A binder that docks against an exposed β-strand has two chemical problems to solve: it must satisfy the strand's backbone hydrogen-bonding groups and fit the side chains around them. The target here was a universal stress protein family protein from Nitrosocosmicus, which offered such a strand beside a helix bearing both nonpolar and charged residues. All structures and binding outcomes described were computational predictions, and none came from an assay.

Target sequence: MYKDLNISRILVGIDGSEYSIRALEFSKNLAHKYNSQIIAFTAFNIPDMYKIFEKREEDYNTISIEKEIRELKILLSNLTKKAIEEGINLKSVFYDTKLTPDLAMTEYAESEGVNHIVIGYRGRSFENLLIGNIATSIVKISKCSVTIIK

Starting binder, a 68-residue minibinder: MSDFSLDDEELERFLEEVAEEYGLEVEEDDDEVVFIFKDKDVALVVPKPAVNEELVRSILSELEYYIQ

Backbone model:
Amino acid sequence: MYKDLNISRILVGIDGSEYSIRALEFSKNLAHKYNSQIIAFTAFNIPDMYKIFEKREEDYNTISIEKEIRELKILLSNLTKKAIEEGINLKSVFYDTKLTPDLAMTEYAESEGVNHIVIGYRGRSFENLLIGNIATSIVKISKCSVTIIK
Amino acid sequence: MSDFSLDDEELERFLEEVAEEYGLEVEEDDDEVVFIFKDKDVALVVPKPAVNEELVRSILSELEYYIQ
């Protein structure tokens, strides 16, 4: 055990992209070394209309959003189960928020005492771009160190 | 006690040591230090107030292993 500051809590952005999964795998290596907690974090903006309204002819849009939310929650659940099997202390967080993912992540990191953030090079929506706008923003606004994984 | 891990001279020495030790590029501005491995496969960005030598070296070692 080190006497000095250790990496006690790592926040990892998860959006289902292969970049985010690679970010998680790196985080597991780091967490194993320092016995850190990993917070697998997904921010999702659920429009108020989809939370409340039930009587619409175009239920297809509601079904699509519900499916996307379900898939993300299943992903987080599966990642948590796998982490337990690997002896990794992982907590999954599905954060319903109006904030953009960069603000949601950095704000959550501050409130929960996160020491390090790990993010993928690009997210699901930007797989063909050089670097994602969200990753660039997180780097600029984070108060703790950030690893970017390609 | 370690709110400021390094003063300016200590920081400069540390960055030079790390750049040579890991064969990486270091970029800095007034607020941050960026450690970039060759070909920009991975990067570590550290706000200057958060620079801690043990922390940085630990993460860089894991990143070095990851990119192999």

The binder's third strand paired with the target, with D41, A43 and V45 making backbone hydrogen bonds to target K150, I148 and V146, respectively. Its second helix lay alongside, placing L55, S58, I59, E62, L63 and Y66 against a target surface that included I7, F26, L30, K33 and Y34. Each variant carried mutations in the binder and was compared with the current lead, initially this starting design.

A50E+L55R was predicted to stabilize the complex and became the current lead. In the helix, L55 had packed on target I7. Arginine kept that contact, added packing on target L5, and hydrogen-bonded to target S145 and the backbone of L5 and N115. Loop position 50 only grazed target K143 with either side chain, and binder D41 lost its backbone bond to target K150. Arginine's long stem and polar tip offered the likelier explanation, though neither mutation was tested alone.

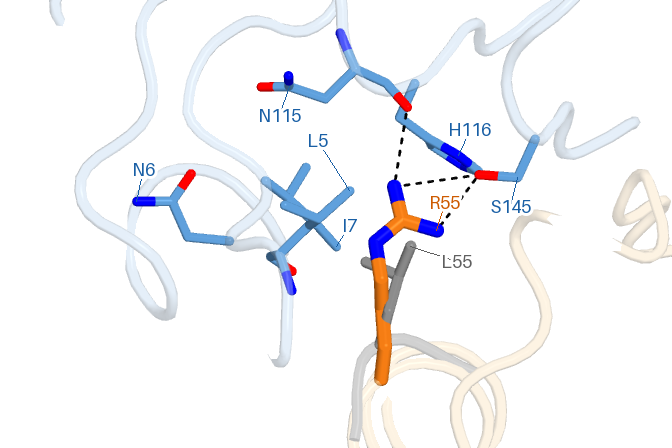
L55R, with the old side chain in gray, the new one in orange, and target residues including L5, I7, N115 and S145 in blue. Each close-up shows one of several predicted models, with close polar atoms joined by dashes; the text counts only contacts that most of the models share.

S5P ranked worse. Neither residue at this loop position held a steady target contact, while binder E62 traded packing on target K33 for N29. That distant shift did not clearly explain the result.

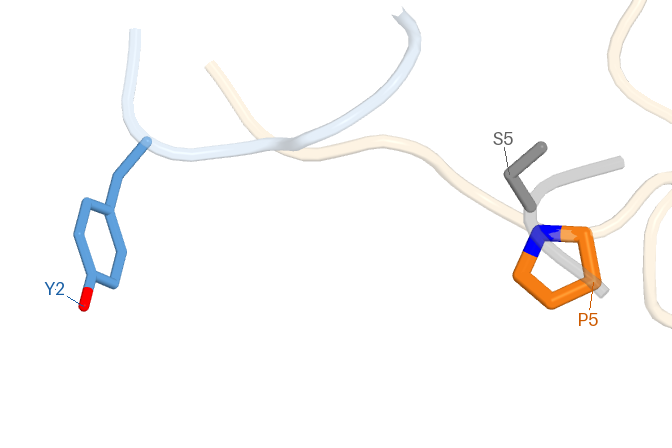
S5P, shown with target Y2.

L44S was predicted to destabilize the complex severely. This strand leucine had only brushed target H116, S145, V146 and T147, yet with serine no reliable binding arrangement emerged. Leucine may have supported the binder's own core, holding the pairing strand in shape.

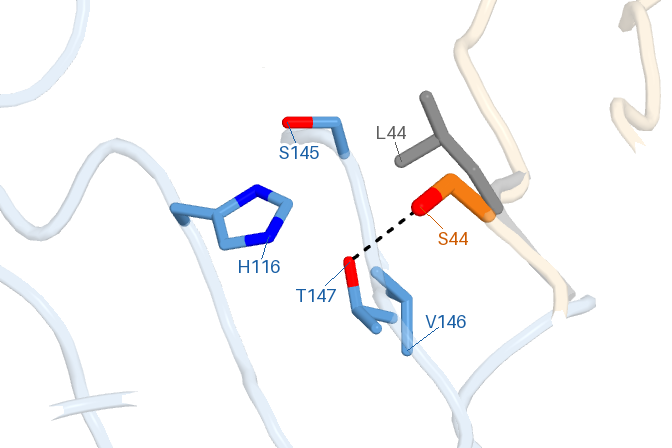
L44S, shown with target H116, S145, V146 and T147.

Predicted binding was far weaker with V46A+E62G. V46 had packed on target S145, while E62 had lain against target F26, L30 and K33 and formed a salt bridge with that lysine. Both mutations cut back contacting side chains, and either could have caused the uncertain docking that followed.

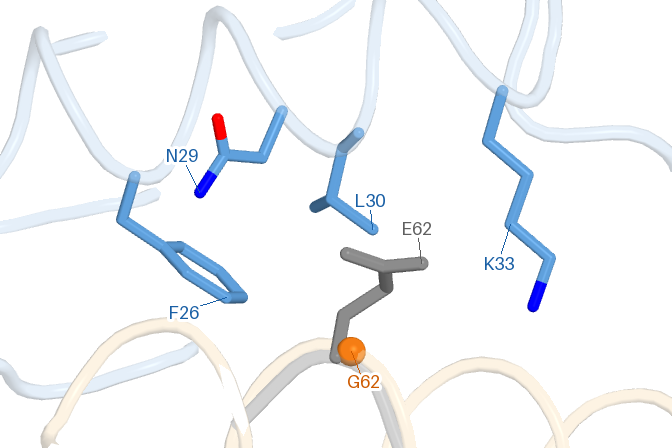
E62G overlaid on the earlier design's pose, with target F26, N29, L30 and K33.

L44D+E54D ranked far worse, with no dependable model of the complex. Helix residue E54 had made no lasting target contact. Aspartate at 44 replaced a nonpolar side chain with a charge, plausibly a costly exchange, but its effect was not isolated.

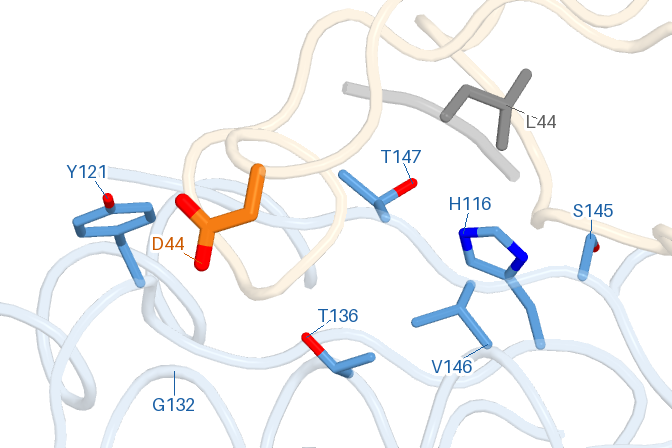
L44D overlaid on the earlier design's pose, with target residues including H116, S145 and T147.

A43G was predicted to diminish binding sharply. Alanine had paired through its backbone with target I148, whereas the variant could not be placed with confidence. Glycine has the same bonding groups, so its greater flexibility may have loosened the strand.

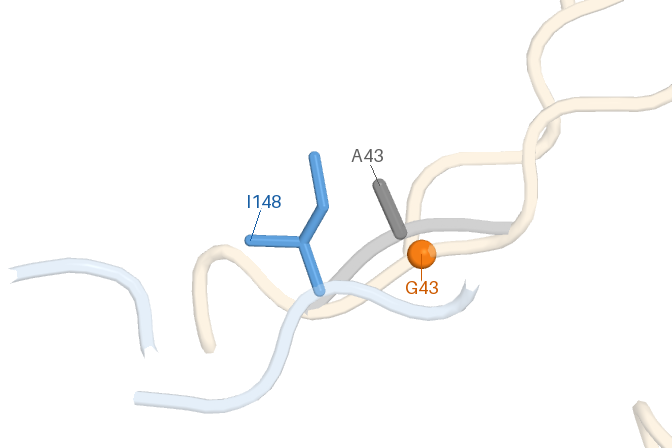
A43G overlaid on the earlier design's pose, with target I148.

For L44K+P47V, predicted binding was much weaker and the docking unresolved. Lysine put a charge in place of the leucine, while valine removed a rigid proline that had rested on target C144. Either mutation might have disturbed the pairing strand.

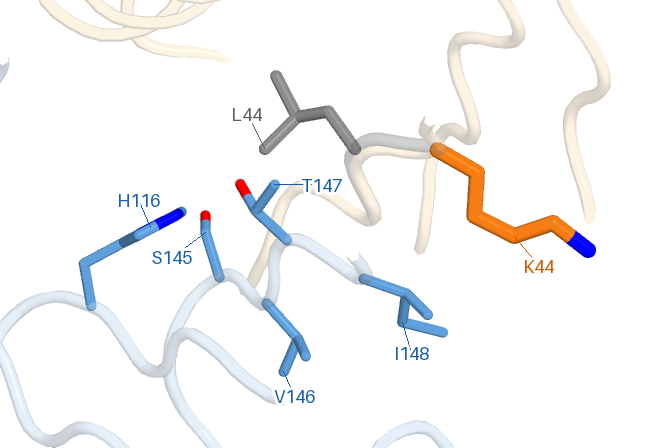
L44K, shown with target H116 and S145 through I148.

P49D+E54A also ranked far worse, yielding no trustworthy complex. Neither loop residue P49 nor helix residue E54 had steadily touched the target, so direct contacts offered no explanation. Proline may have helped shape the turn between strand and helix.

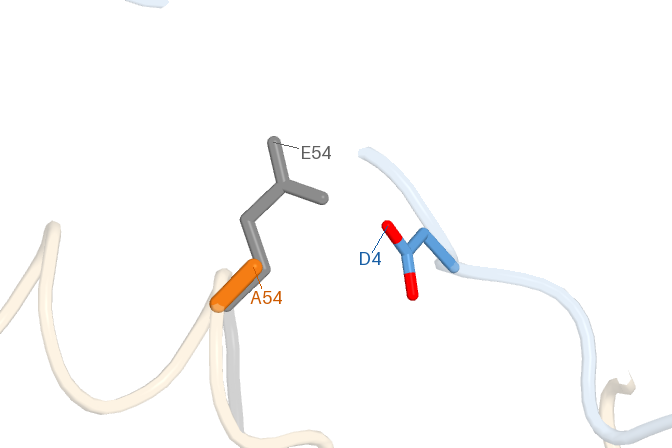
E54A overlaid on the earlier design's pose, with target D4.

I59L was predicted to diminish binding. In the current lead, this helix isoleucine packed on target I7, and leucine reached target L30 and H116 as well. Wider contact thus did not ensure a better rank, perhaps because isoleucine's branching fitted the space more comfortably.

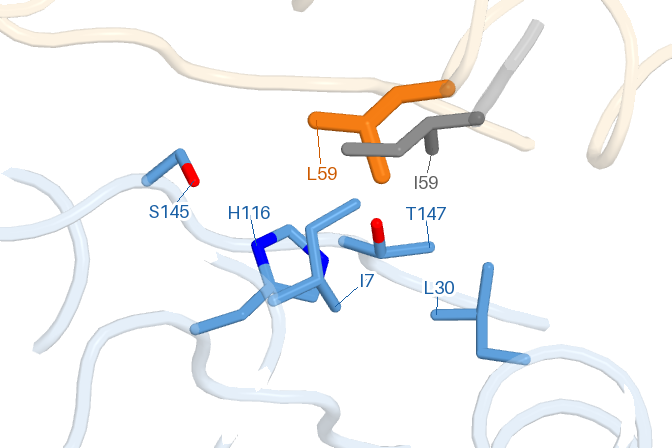
I59L, shown with target residues including I7, L30 and H116.

S5P+I59V was predicted to destabilize the complex greatly, leaving its geometry uncertain. Valine kept isoleucine's branching but was a carbon shorter, possibly loosening the fit against target I7. S5P had already been unfavorable alone, so valine's share was unclear.

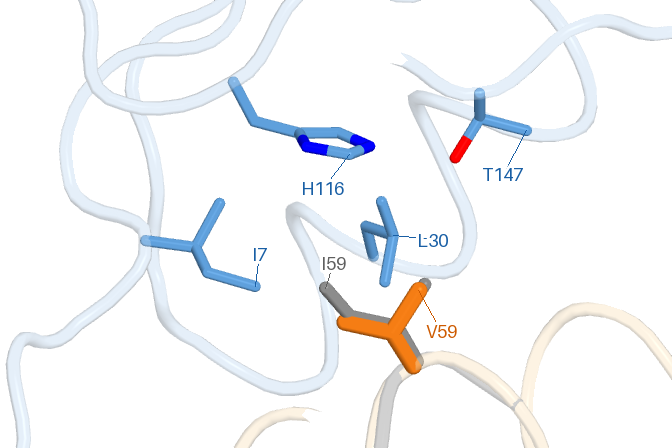
I59V overlaid on the earlier design's pose, with target I7, L30, H116 and T147.

With E62D+Y66R, predicted binding became far weaker, and no convincing docking remained. Aspartate shortened the side chain that had reached target K33, while arginine replaced an aromatic ring packed on target F26 and I149. Both mutations altered the helix's contact face.

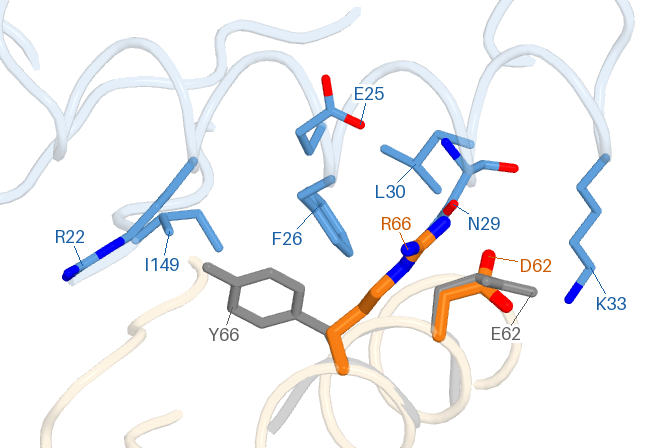
E62D+Y66R overlaid on the earlier design's pose, with target residues including F26, K33 and I149.

Y66R alone ranked far worse and likewise gave no reliable complex. This mutation was therefore sufficient for a large loss even with E62 intact. A flexible, charged side chain was probably a poor substitute for a ring against target F26 and I149.

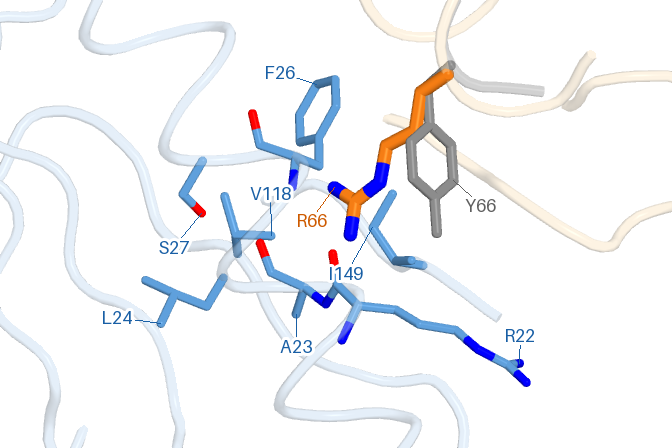
Y66R overlaid on the earlier design's pose, with target residues including R22, F26 and I149.

L44W+V45T was predicted to diminish binding drastically, with the binder's placement left in doubt. V45 had packed on target V139 and paired with the target's V146 backbone. Threonine brought a hydroxyl to that nonpolar contact, and tryptophan may have been too bulky at 44. Their effects could not be separated.

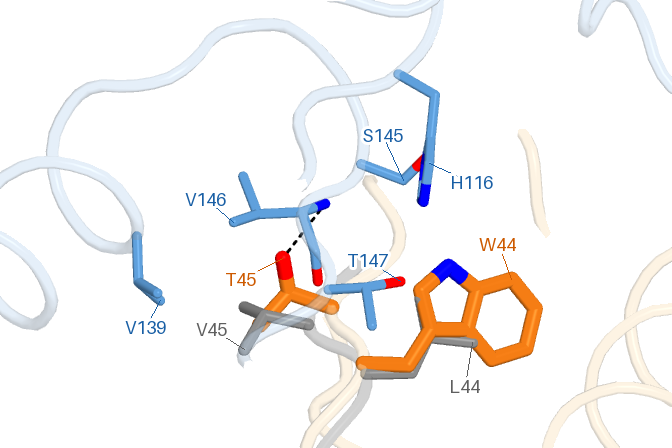
L44W+V45T, shown with target residues including H116, V139 and V146.

D41N left predicted binding about the same, and the current lead stayed. Aspartate had packed on target K150 and formed a salt bridge with it, whereas neutral asparagine only skimmed target I148 and K150. Binder R55 gained a hydrogen bond to the target's N6 backbone. The salt bridge seemed dispensable, perhaps because water competed for its charges.

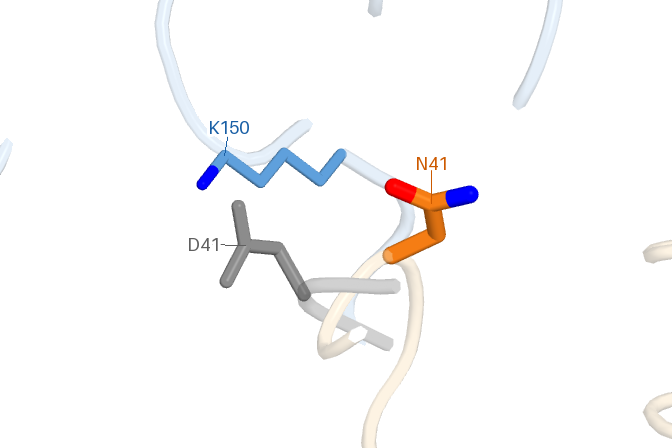
D41N, shown with target K150.

S5A+I59M ranked far worse, without a credible docked structure. S5 had no steady target contact to lose, while methionine replaced the branched isoleucine beside target I7 with a flexible chain. This fitted a shape preference at 59, although S5A could have contributed.

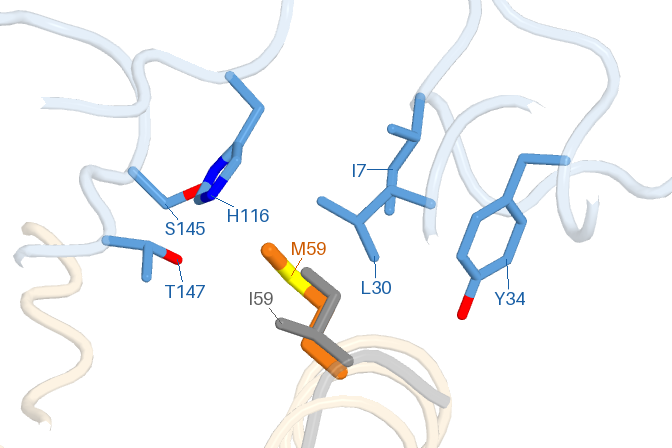
I59M, shown with target residues including I7, L30 and H116.

Y66F was predicted to boost binding and joined A50E+L55R in the current lead. Phenylalanine preserved tyrosine's packing on target F26 and I149 and added target R22 and E25. Binder R55 also gained a hydrogen bond to the target's N6 backbone. Removing the hydroxyl may have let the ring settle against the target helix without burying a polar group, consistent with arginine's poor showing here.

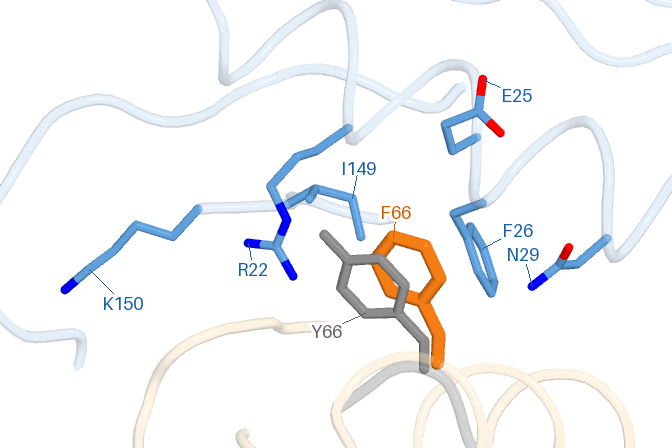
Y66F, shown with target residues including R22, E25, F26 and I149.

Predicted binding was stronger with S58A, which was carried into the current lead. Serine had hydrogen-bonded to target Y34, while alanine made only glancing contact with target L5 and Y34. Elsewhere, binder V34 gained packing on target L130. Alanine favors helices more than serine does, which may have outweighed the lost hydrogen bond.

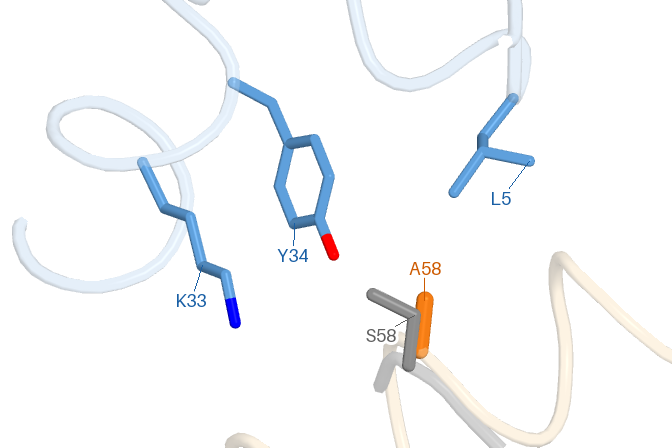
S58A, shown with target L5, K33 and Y34.

V42P+A58G was predicted to destabilize the complex substantially. Proline still packed on target I149, as valine had. Glycine's backbone hydrogen-bonded to target K33, and binder D41 gained a bond to the target's K150 backbone. However, the binder lost D29's salt bridge with target K140, V34's packing on target L130, and I36's packing on target F126. Proline lacks a backbone NH and may have distorted the sheet, while glycine may have loosened the helix.

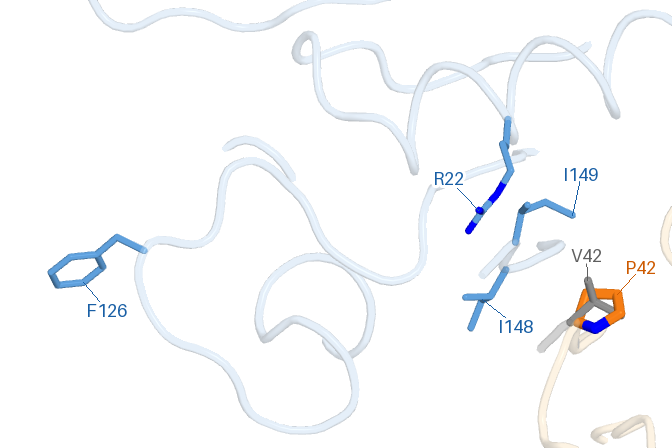
V42P, shown with target R22, F126, I148 and I149.

The best design overall carried A50E+L55R+S58A+Y66F. It ranked far better than the starting binder, and its interface was predicted with confidence.

Final binder: MSDFSLDDEELERFLEEVAEEYGLEVEEDDDEVVFIFKDKDVALVVPKPEVNEERVRAILSELEYFIQ

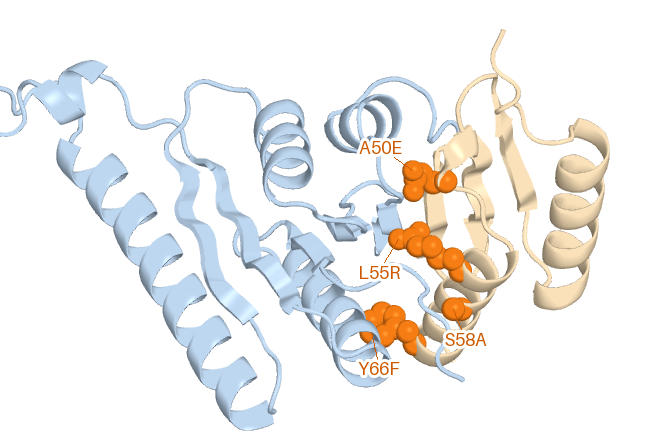
The final complex, with the target in pale blue, the binder in pale orange, and side chains that differ from the start as orange spheres.

For this target, the predictions favored a well-supported strand pairing with target V146, I148 and K150 through binder V45, A43 and D41, although the charge at 41 appeared optional. Binder V42, V46 and P47 supplied packing along that strand. On neighboring strands, binder V34 and I36 covered target L130 and F126, while the acidic D29 and E32 paired with target K140.

Along the binder's helix, the predictions favored a nonpolar aromatic ring at 66 against target F26 and I149, isoleucine at 59 beside target I7, and alanine at 58. The best design also used arginine at 55 to reach the target backbone at L5, N6 and N115, glutamate at 62 opposite target K33, and leucine at 63 against target F26 and T147.

The clearest mutations to avoid, each predicted to diminish binding greatly on its own, were glycine at 43, serine at 44 and arginine at 66. Combined mutations suggested further caution about any replacement of binder L44, shortening E62, removing P47 or P49, or putting proline at 42. The predictions favored preserving the residues that appeared to shape the strand and helix, even where they hardly met the target.